The target is the hemerythrin HHE cation-binding protein from Acidiferrobacter.

Target sequence: MSSFLAAQHRELDQLMEDADNACGTPQGAAAFARFREAMEHHLEIEERVLFPEFAQRTGPGGPLVVMRQEHDAIRGLLASGQDGQGAACRALFDTMTVLVSQHHLKEENVLYPMSDTLLADCAEGLLAAMREATVVHE

Starting nanobody, numbered sequentially along its chain: EVQLVESGGGLVQPGGSLTLSCAASGFNLGTVAMAWYRQAPGKKRELVAGVSTDGSTDYMDSVKGRFTISRDNAKNSVYLQMNSLRAEDTAVYYCAAEFSGDEDPFYWGQGTLVTVSS

Predicted starting complex, target first:
């Protein structure tokens, strides 16, 4: 599971860099929209597939409290990025880059390894569900 | 299984020493900050000592010079060496894992009781 989700993080990192680089260009709105859509879908996969099974093993607290808070913060930044234009666009991505990079590190260093351990007995089924959710949305 | 398991607590006389150990399983300690907290009866849980991923340490004032936190990433463990123990050090000691310096633990051990009998 951790390899699959970490690979999605690498794709998101690239989309985020592309959208940041496109700030103030004619391509800015489209680059931001691609990043926003991919990020929201990734968060949805985690929240609908991974987090419920994790919470059944550990309870509703622990690392998921932090992950949900950071998902909310990311969505807030995505919503406040009106059209990916102008000087506000660069300021948005300065904040977004720090938040997303630190969020991905927490997941890859803590949540995903814990998930591989705790959910080993259902890992193939969860991975299949995450792959299915990815394909259906794209 | 994902666990933080403390050991090494017990009864000790004032001026004595104890070493607390915390063994982690299910995640790698090297990627998180680790801390020891304590809670005395009727008091709030308080931070005693912390060690960051880079090995930097921090201590509450009342334990500086008496307590030493250390980590052994190869053994996936963290330790608290407690010297010159005093009656006010009596508490349940908890090992905790924290995201990078947040001082908001995401995972706790069950605790180990230290009693310093005067």
């Amino acid at each position: 599971m951790s390899s699959f989700l970490a690979a999605q993080h690498r794709e998101l990192d690239q989309l985020m860099e592309d959208a940041d680089n496109a700030c103030g260009t004619p391509q800015g709105a489209a680059a931001f929209a691609r990043f926003r859509e991919a990020m929201e879908h990734h968060l949805e996969i985690e929240e609908r597939v991974l987090f419920p099974e994790f919470a059944q093993r550990t309870g509703p607290g622990g690392p998921l409290v932090v992950m949900r808070q950071e998902h909310d913060a990311i969505r807030g930044l995505l919503a406040s990025g009106q059209d990916g234009q102008g000087a506000a666009c660069r300021a948005l991505f300065d904040t977004m880059t720090v938040l997303v990079s630190q969020h991905h590190l927490k997941e890859e260093n803590v949540l995903y390894p814990m998930s591989d351990t705790l959910l080993a007995d259902c890992a193939e089924g969860l991975l299949a569900a995450m792959r299915e959710a990815t394909v259906v949305h794209e | 299984e994902v666990q933080l398991v403390e050991s090494g607590g017990g009864l000790v006389q004032p001026g004595g020493s104890l070493t607390l150990s915390c063994a982690a399983s299910g995640f790698n300690l090297g990627t998180v900050a680790m801390a020891w907290y304590r809670q005395a009866p009727g008091k709030k849980r308080e931070l005693v000592a912390g060690v960051s991923t880079d090995g930097s340490t921090d201590y509450m004032d009342s334990v500086k010079g008496r307590f030493t936190i250390s980590r052994d990433n190869a053994k996936n463990s963290v330790y608290l060496q407690m010297n010159s123990l005093r009656a006010e050090d009596t508490a349940v000691y908890y090992c905790a894992a924290e995201f990078s310096g947040d001082e908001d633990p995401f995972y706790w051990g069950q605790g180990t009781l230290v009693t310093v009998s005067s």

All structures and shifts in binding described here are computed predictions, and none has been checked by experiment.

What happens when the binder receives T31F and D104S? In CDR1, T31 lies against target N109 and hydrogen-bonds to its backbone, while D104 in CDR3 has no lasting contact.

Result: Predicted binding is improved, and this variant becomes the baseline for further mutations. F31 gives up the hydrogen bond but touches target L105 as well as N109, and binder G26 and N28 gain backbone hydrogen bonds to target M114 and N109. Added nonpolar contact may help, though neither mutation is tested alone.

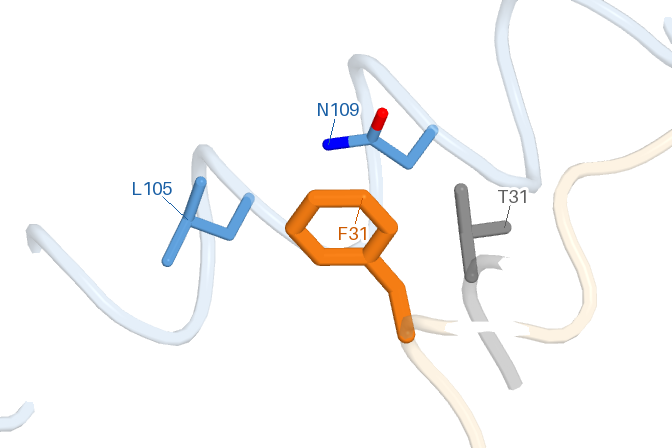
T31F beside target L105 and N109, with the old side chain gray, the new one orange and the target's residues blue. The close-ups each come from a single predicted structure, whose polar contacts are dashed; the text follows the consensus of the predictions, so the two can differ.

How do F99Y and F106T in CDR3 fare? F99 nestles among target P63, V66, M67, K106 and V110, and F106 covers G62, P63 and V110.

Result: Predicted affinity decreases sharply, and the variant cannot be placed reliably. Adding a hydroxyl to one ring and removing the other probably suits this largely nonpolar patch poorly.

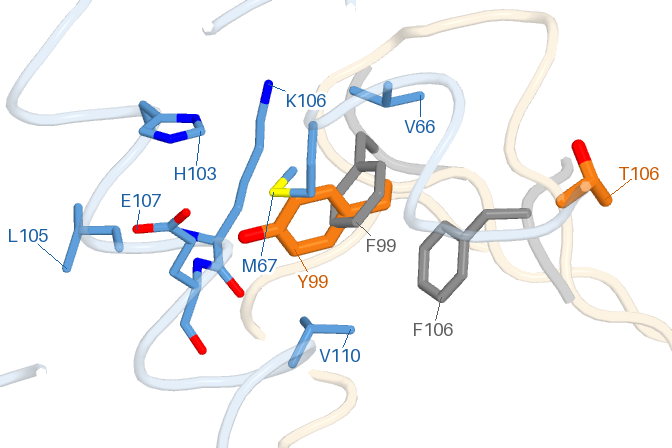
F99Y and F106T overlaid near target V66, M67, K106 and V110.

What about two leucines, F27L and F106L? F27 in CDR1 rests on target V110 and M114, sharing V110 with binder F106.

Result: The pair is predicted to diminish binding greatly, leaving no trustworthy pose. Leucine is still hydrophobic, so ring size or shape may matter at one or both sites.

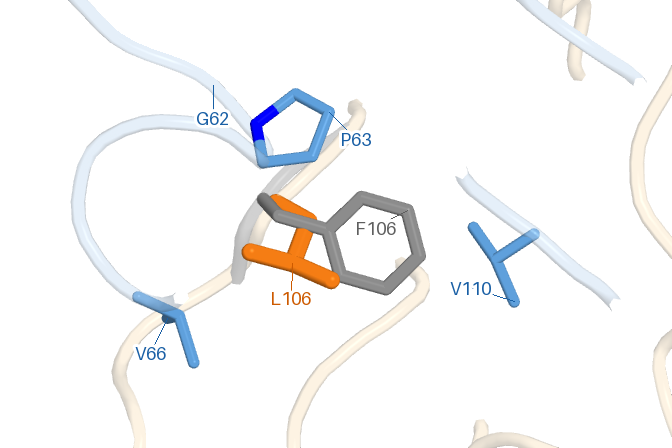
F106L overlaid near target G62, P63, V66 and V110.

What if the same two rings, both touching target V110, undergo F27I and F106S?

Result: This variant is predicted to bind far more weakly, and its placement is uncertain. Small, polar serine probably cannot cover the surface as a ring does, and branched isoleucine may also fit poorly.

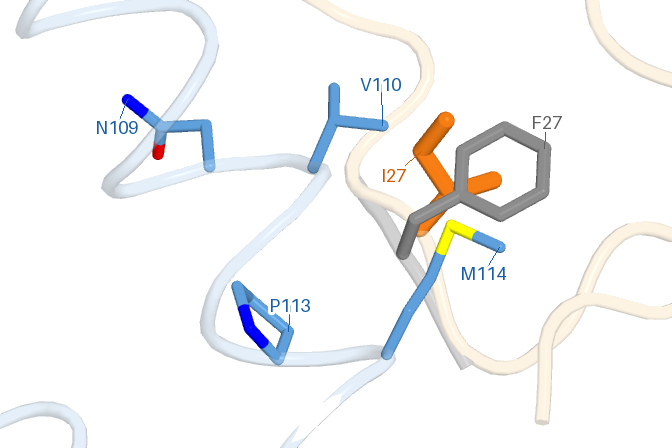
F27I overlaid near target N109, V110, P113 and M114.

Where do F31L and F99N lead? F31 touches target L105 and N109, while F99 spans the helical surface from P63 and M67 across to V110.

Result: Predicted binding is greatly reduced, with no dependable pose. Putting a polar amide in a hydrophobic site is a plausible cause.

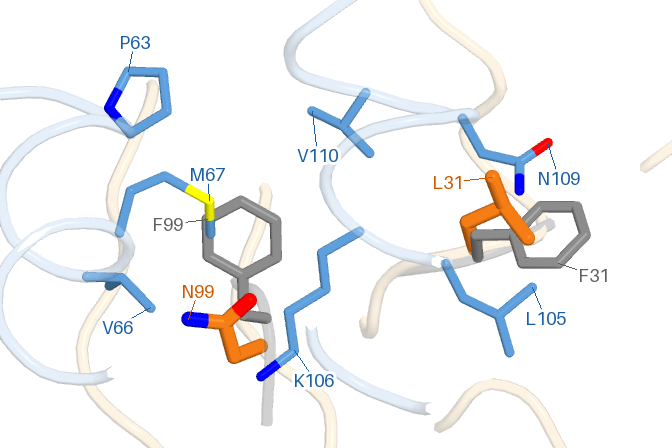
F99N and F31L overlaid near target P63, M67, L105, N109 and V110.

And if F31L is paired with F27Y? These CDR1 rings contact target L105 and N109, and V110 and M114, respectively.

Result: The modelled interface improves, giving a new baseline. The binder shifts, setting Y27 against target M114, T117 and L118, while L31 has no stable contact. Binder D102 gains a salt bridge to target K106, and F106 a backbone hydrogen bond to G62. Tyrosine may suit this partly polar spot, and the tolerance of F31L here points to F99N as the previous variant's problem.

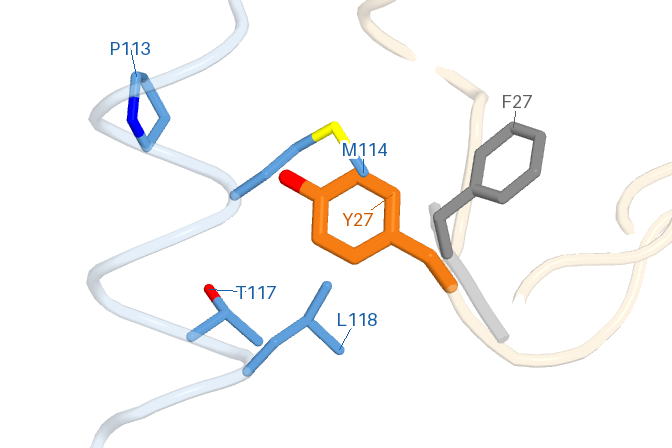
F27Y overlaid near target P113, M114, T117 and L118.

What follows from Y27F with F106K? Y27 lies on target M114, T117 and L118, and F106 on G62, P63 and V110.

Result: A large decrease in predicted affinity follows, and no reliable pose emerges. Since earlier baselines accommodate F27, the likelier cause is lysine's charge on a nonpolar surface.

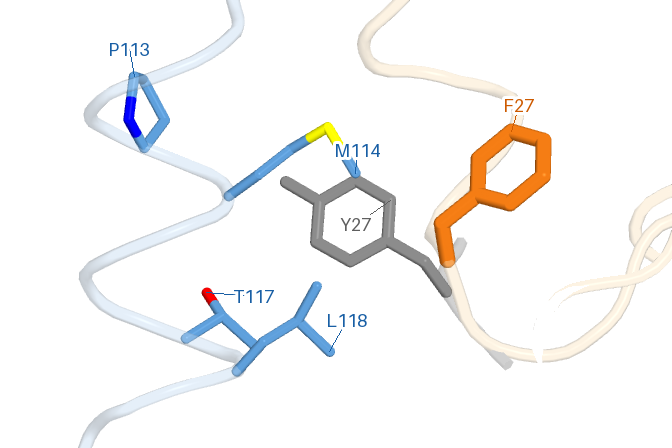
Y27F overlaid near target P113, M114, T117 and L118.

What do L31T in CDR1 and G101L in CDR3 do? Neither old residue consistently touches the target.

Result: They are predicted to boost binding, and both join the baseline. Neither new residue makes a lasting contact, so the cause is unclear. Elsewhere, binder E1, V2 and V32 pick up target R57, T58 and V110, respectively, and the D102 salt bridge disappears.

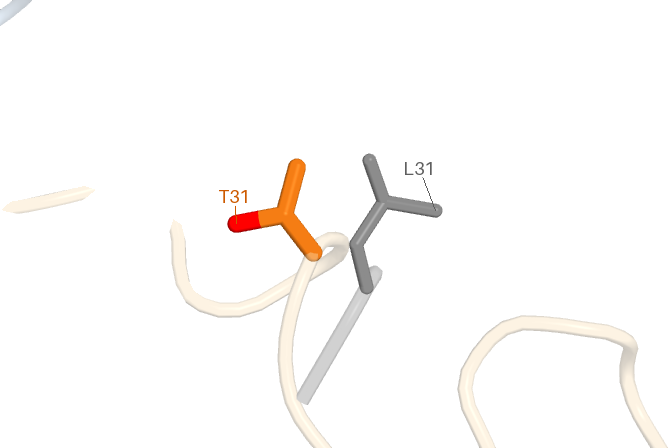
L31T, with no target residue near enough to draw.

How does the binder respond to Y27F and Y107L? Y27 meets target M114, T117 and L118, while Y107 in CDR3 meets G62 and P63.

Result: The modelled interface deteriorates. In a shifted pose, F27 only grazes target M114 and L107 has no regular partner. Binder E1 loses target R57 and T58, and V2 moves onto M114, T117 and L118. Thinner packing at position 27 may contribute.

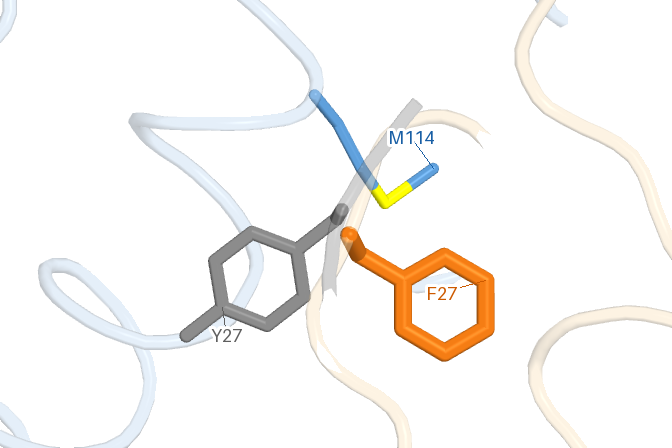
Y27F overlaid near target M114.

What comes of Y27L and F99K? The baseline's Y27 sits on the target's M114 patch, and F99 on the patch around V66, M67 and V110.

Result: Predicted binding is much reduced, without a credible pose. Lysine would bring charge into a hydrophobic site beside the target's positive K106, which is probably costly, though Y27L may share the blame.

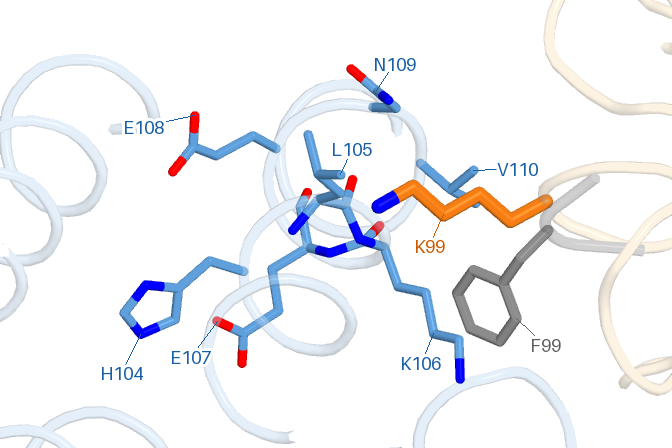
F99K overlaid near target L105, K106, E107 and V110.

Suppose those residues, on the same two patches, undergo Y27I and F99Y instead?

Result: The variant is predicted to bind much more weakly. Y99 keeps phenylalanine's contacts and hydrogen-bonds to the backbone of target P63, but I27 retains only M114, and the binder's N-terminus loses its bonds to R57 and T58. The new bond may not repay burying a hydroxyl, or the loss at position 27 may dominate.

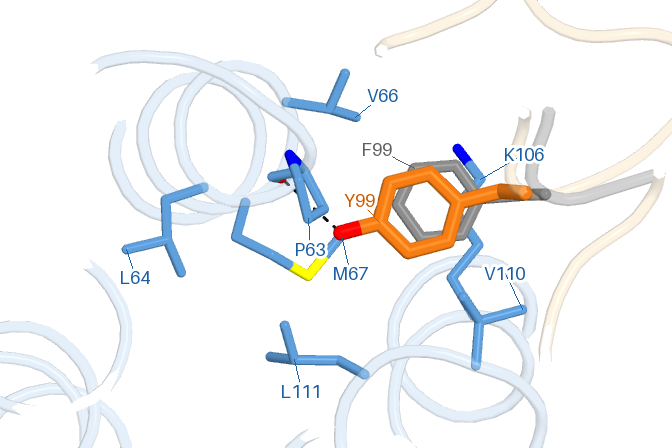
F99Y among target P63, V66, M67, K106 and V110.

What is the effect of Y27D with F106S? These replace the rings lying on target M114, T117 and L118 and on G62, P63 and V110.

Result: Predicted affinity decreases steeply, and the binder's position is unresolved. Two small polar side chains probably leave both patches poorly covered.

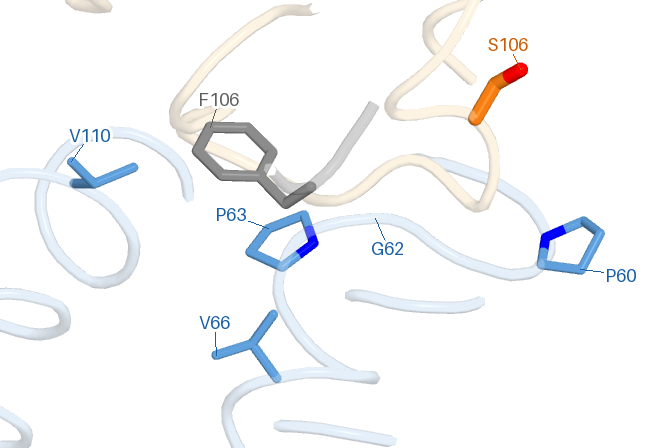
F106S overlaid near target G62, P63, V66 and V110.

How about L29F with Y107L? L29 in CDR1 has no persistent contact, and Y107 leans on target G62 and P63.

Result: This variant is predicted to bind more tightly and becomes the baseline. Neither new residue holds a contact, but the pose shifts, bringing framework V2 onto target M114, T117 and L118, and binder Y27 onto V110. V2 moves similarly with Y27F and Y107L, so that move alone cannot explain the gain. Keeping Y27 or adding F29 may make the difference.

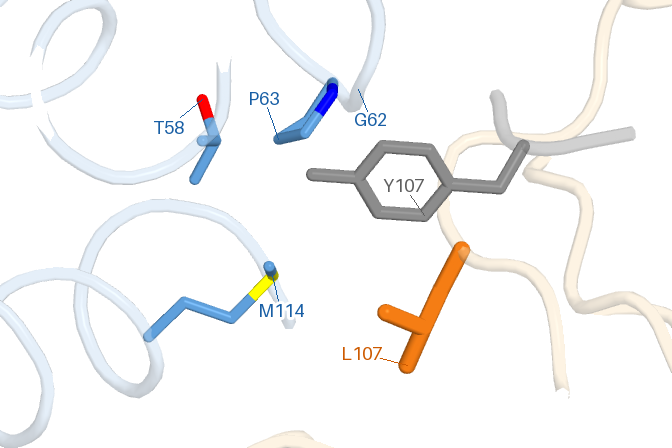
Y107L near target T58, G62, P63 and M114.

What changes with N28S and P105H? N28 in CDR1 hydrogen-bonds to target N109, both backbone to backbone and through a further bond, while P105 in CDR3 has no stable partner.

Result: The modelled interface deteriorates severely. The binder shifts, S28 loses target N109, and H105 merely brushes V66. Lost hydrogen bonds, or a loop loosened by removing proline, could be responsible.

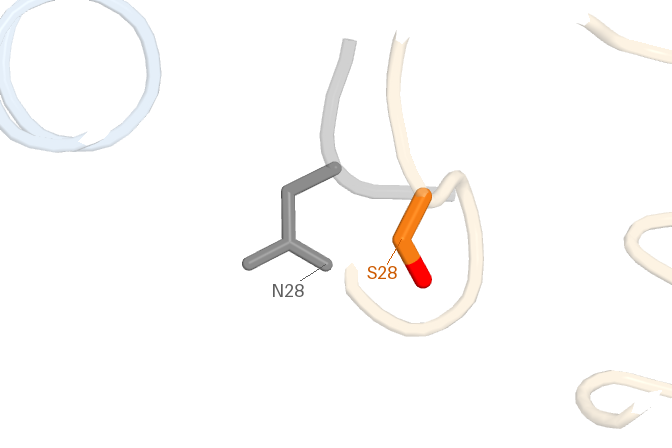
N28S in overlay, with no target residue near enough to draw.

What do T31F and F106D bring? T31 now touches target N109, and F106 covers G62, P63, V110 and M114.

Result: They are predicted to diminish binding heavily, and no convincing pose is found. Because T31F appears in an earlier improvement, aspartate's charge on the nonpolar patch is the stronger suspect.

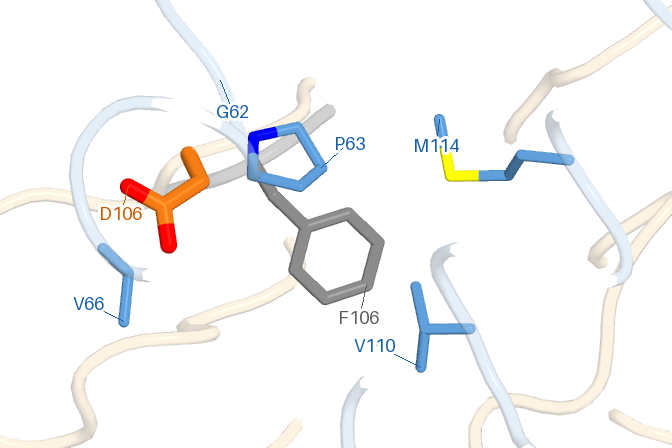
F106D near target G62, P63, V66, V110 and M114.

The best design overall is the baseline reached with L29F and Y107L. It also carries F27Y, G101L and D104S, and its predicted binding is greatly improved over the start.

Final sequence: EVQLVESGGGLVQPGGSLTLSCAASGYNFGTVAMAWYRQAPGKKRELVAGVSTDGSTDYMDSVKGRFTISRDNAKNSVYLQMNSLRAEDTAVYYCAAEFSLDESPFLWGQGTLVTVSS

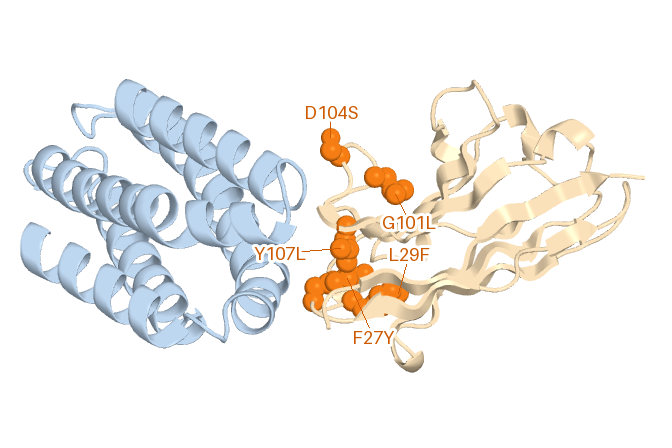
The whole final complex, with the target pale blue, the binder pale orange and side chains that differ from the start as orange spheres.

The predictions favor phenylalanine at binder positions 99 and 106, covering the target's hydrophobic surface around P63, V66, M67 and V110. Every variant replacing either fares far worse, although each also carries another mutation. They also favor tyrosine at 27, asparagine at 28 to hydrogen-bond with target N109, and a pose with nonpolar V2 against target M114, T117 and L118. Binder E103 adds a salt bridge to target K106, though it sits near the like-charged E70. Position 31 is more permissive, accepting threonine, leucine or phenylalanine. The changes to avoid are smaller, polar or charged side chains at 99 and 106, including tyrosine at 99, and probably loss of the ring at 27.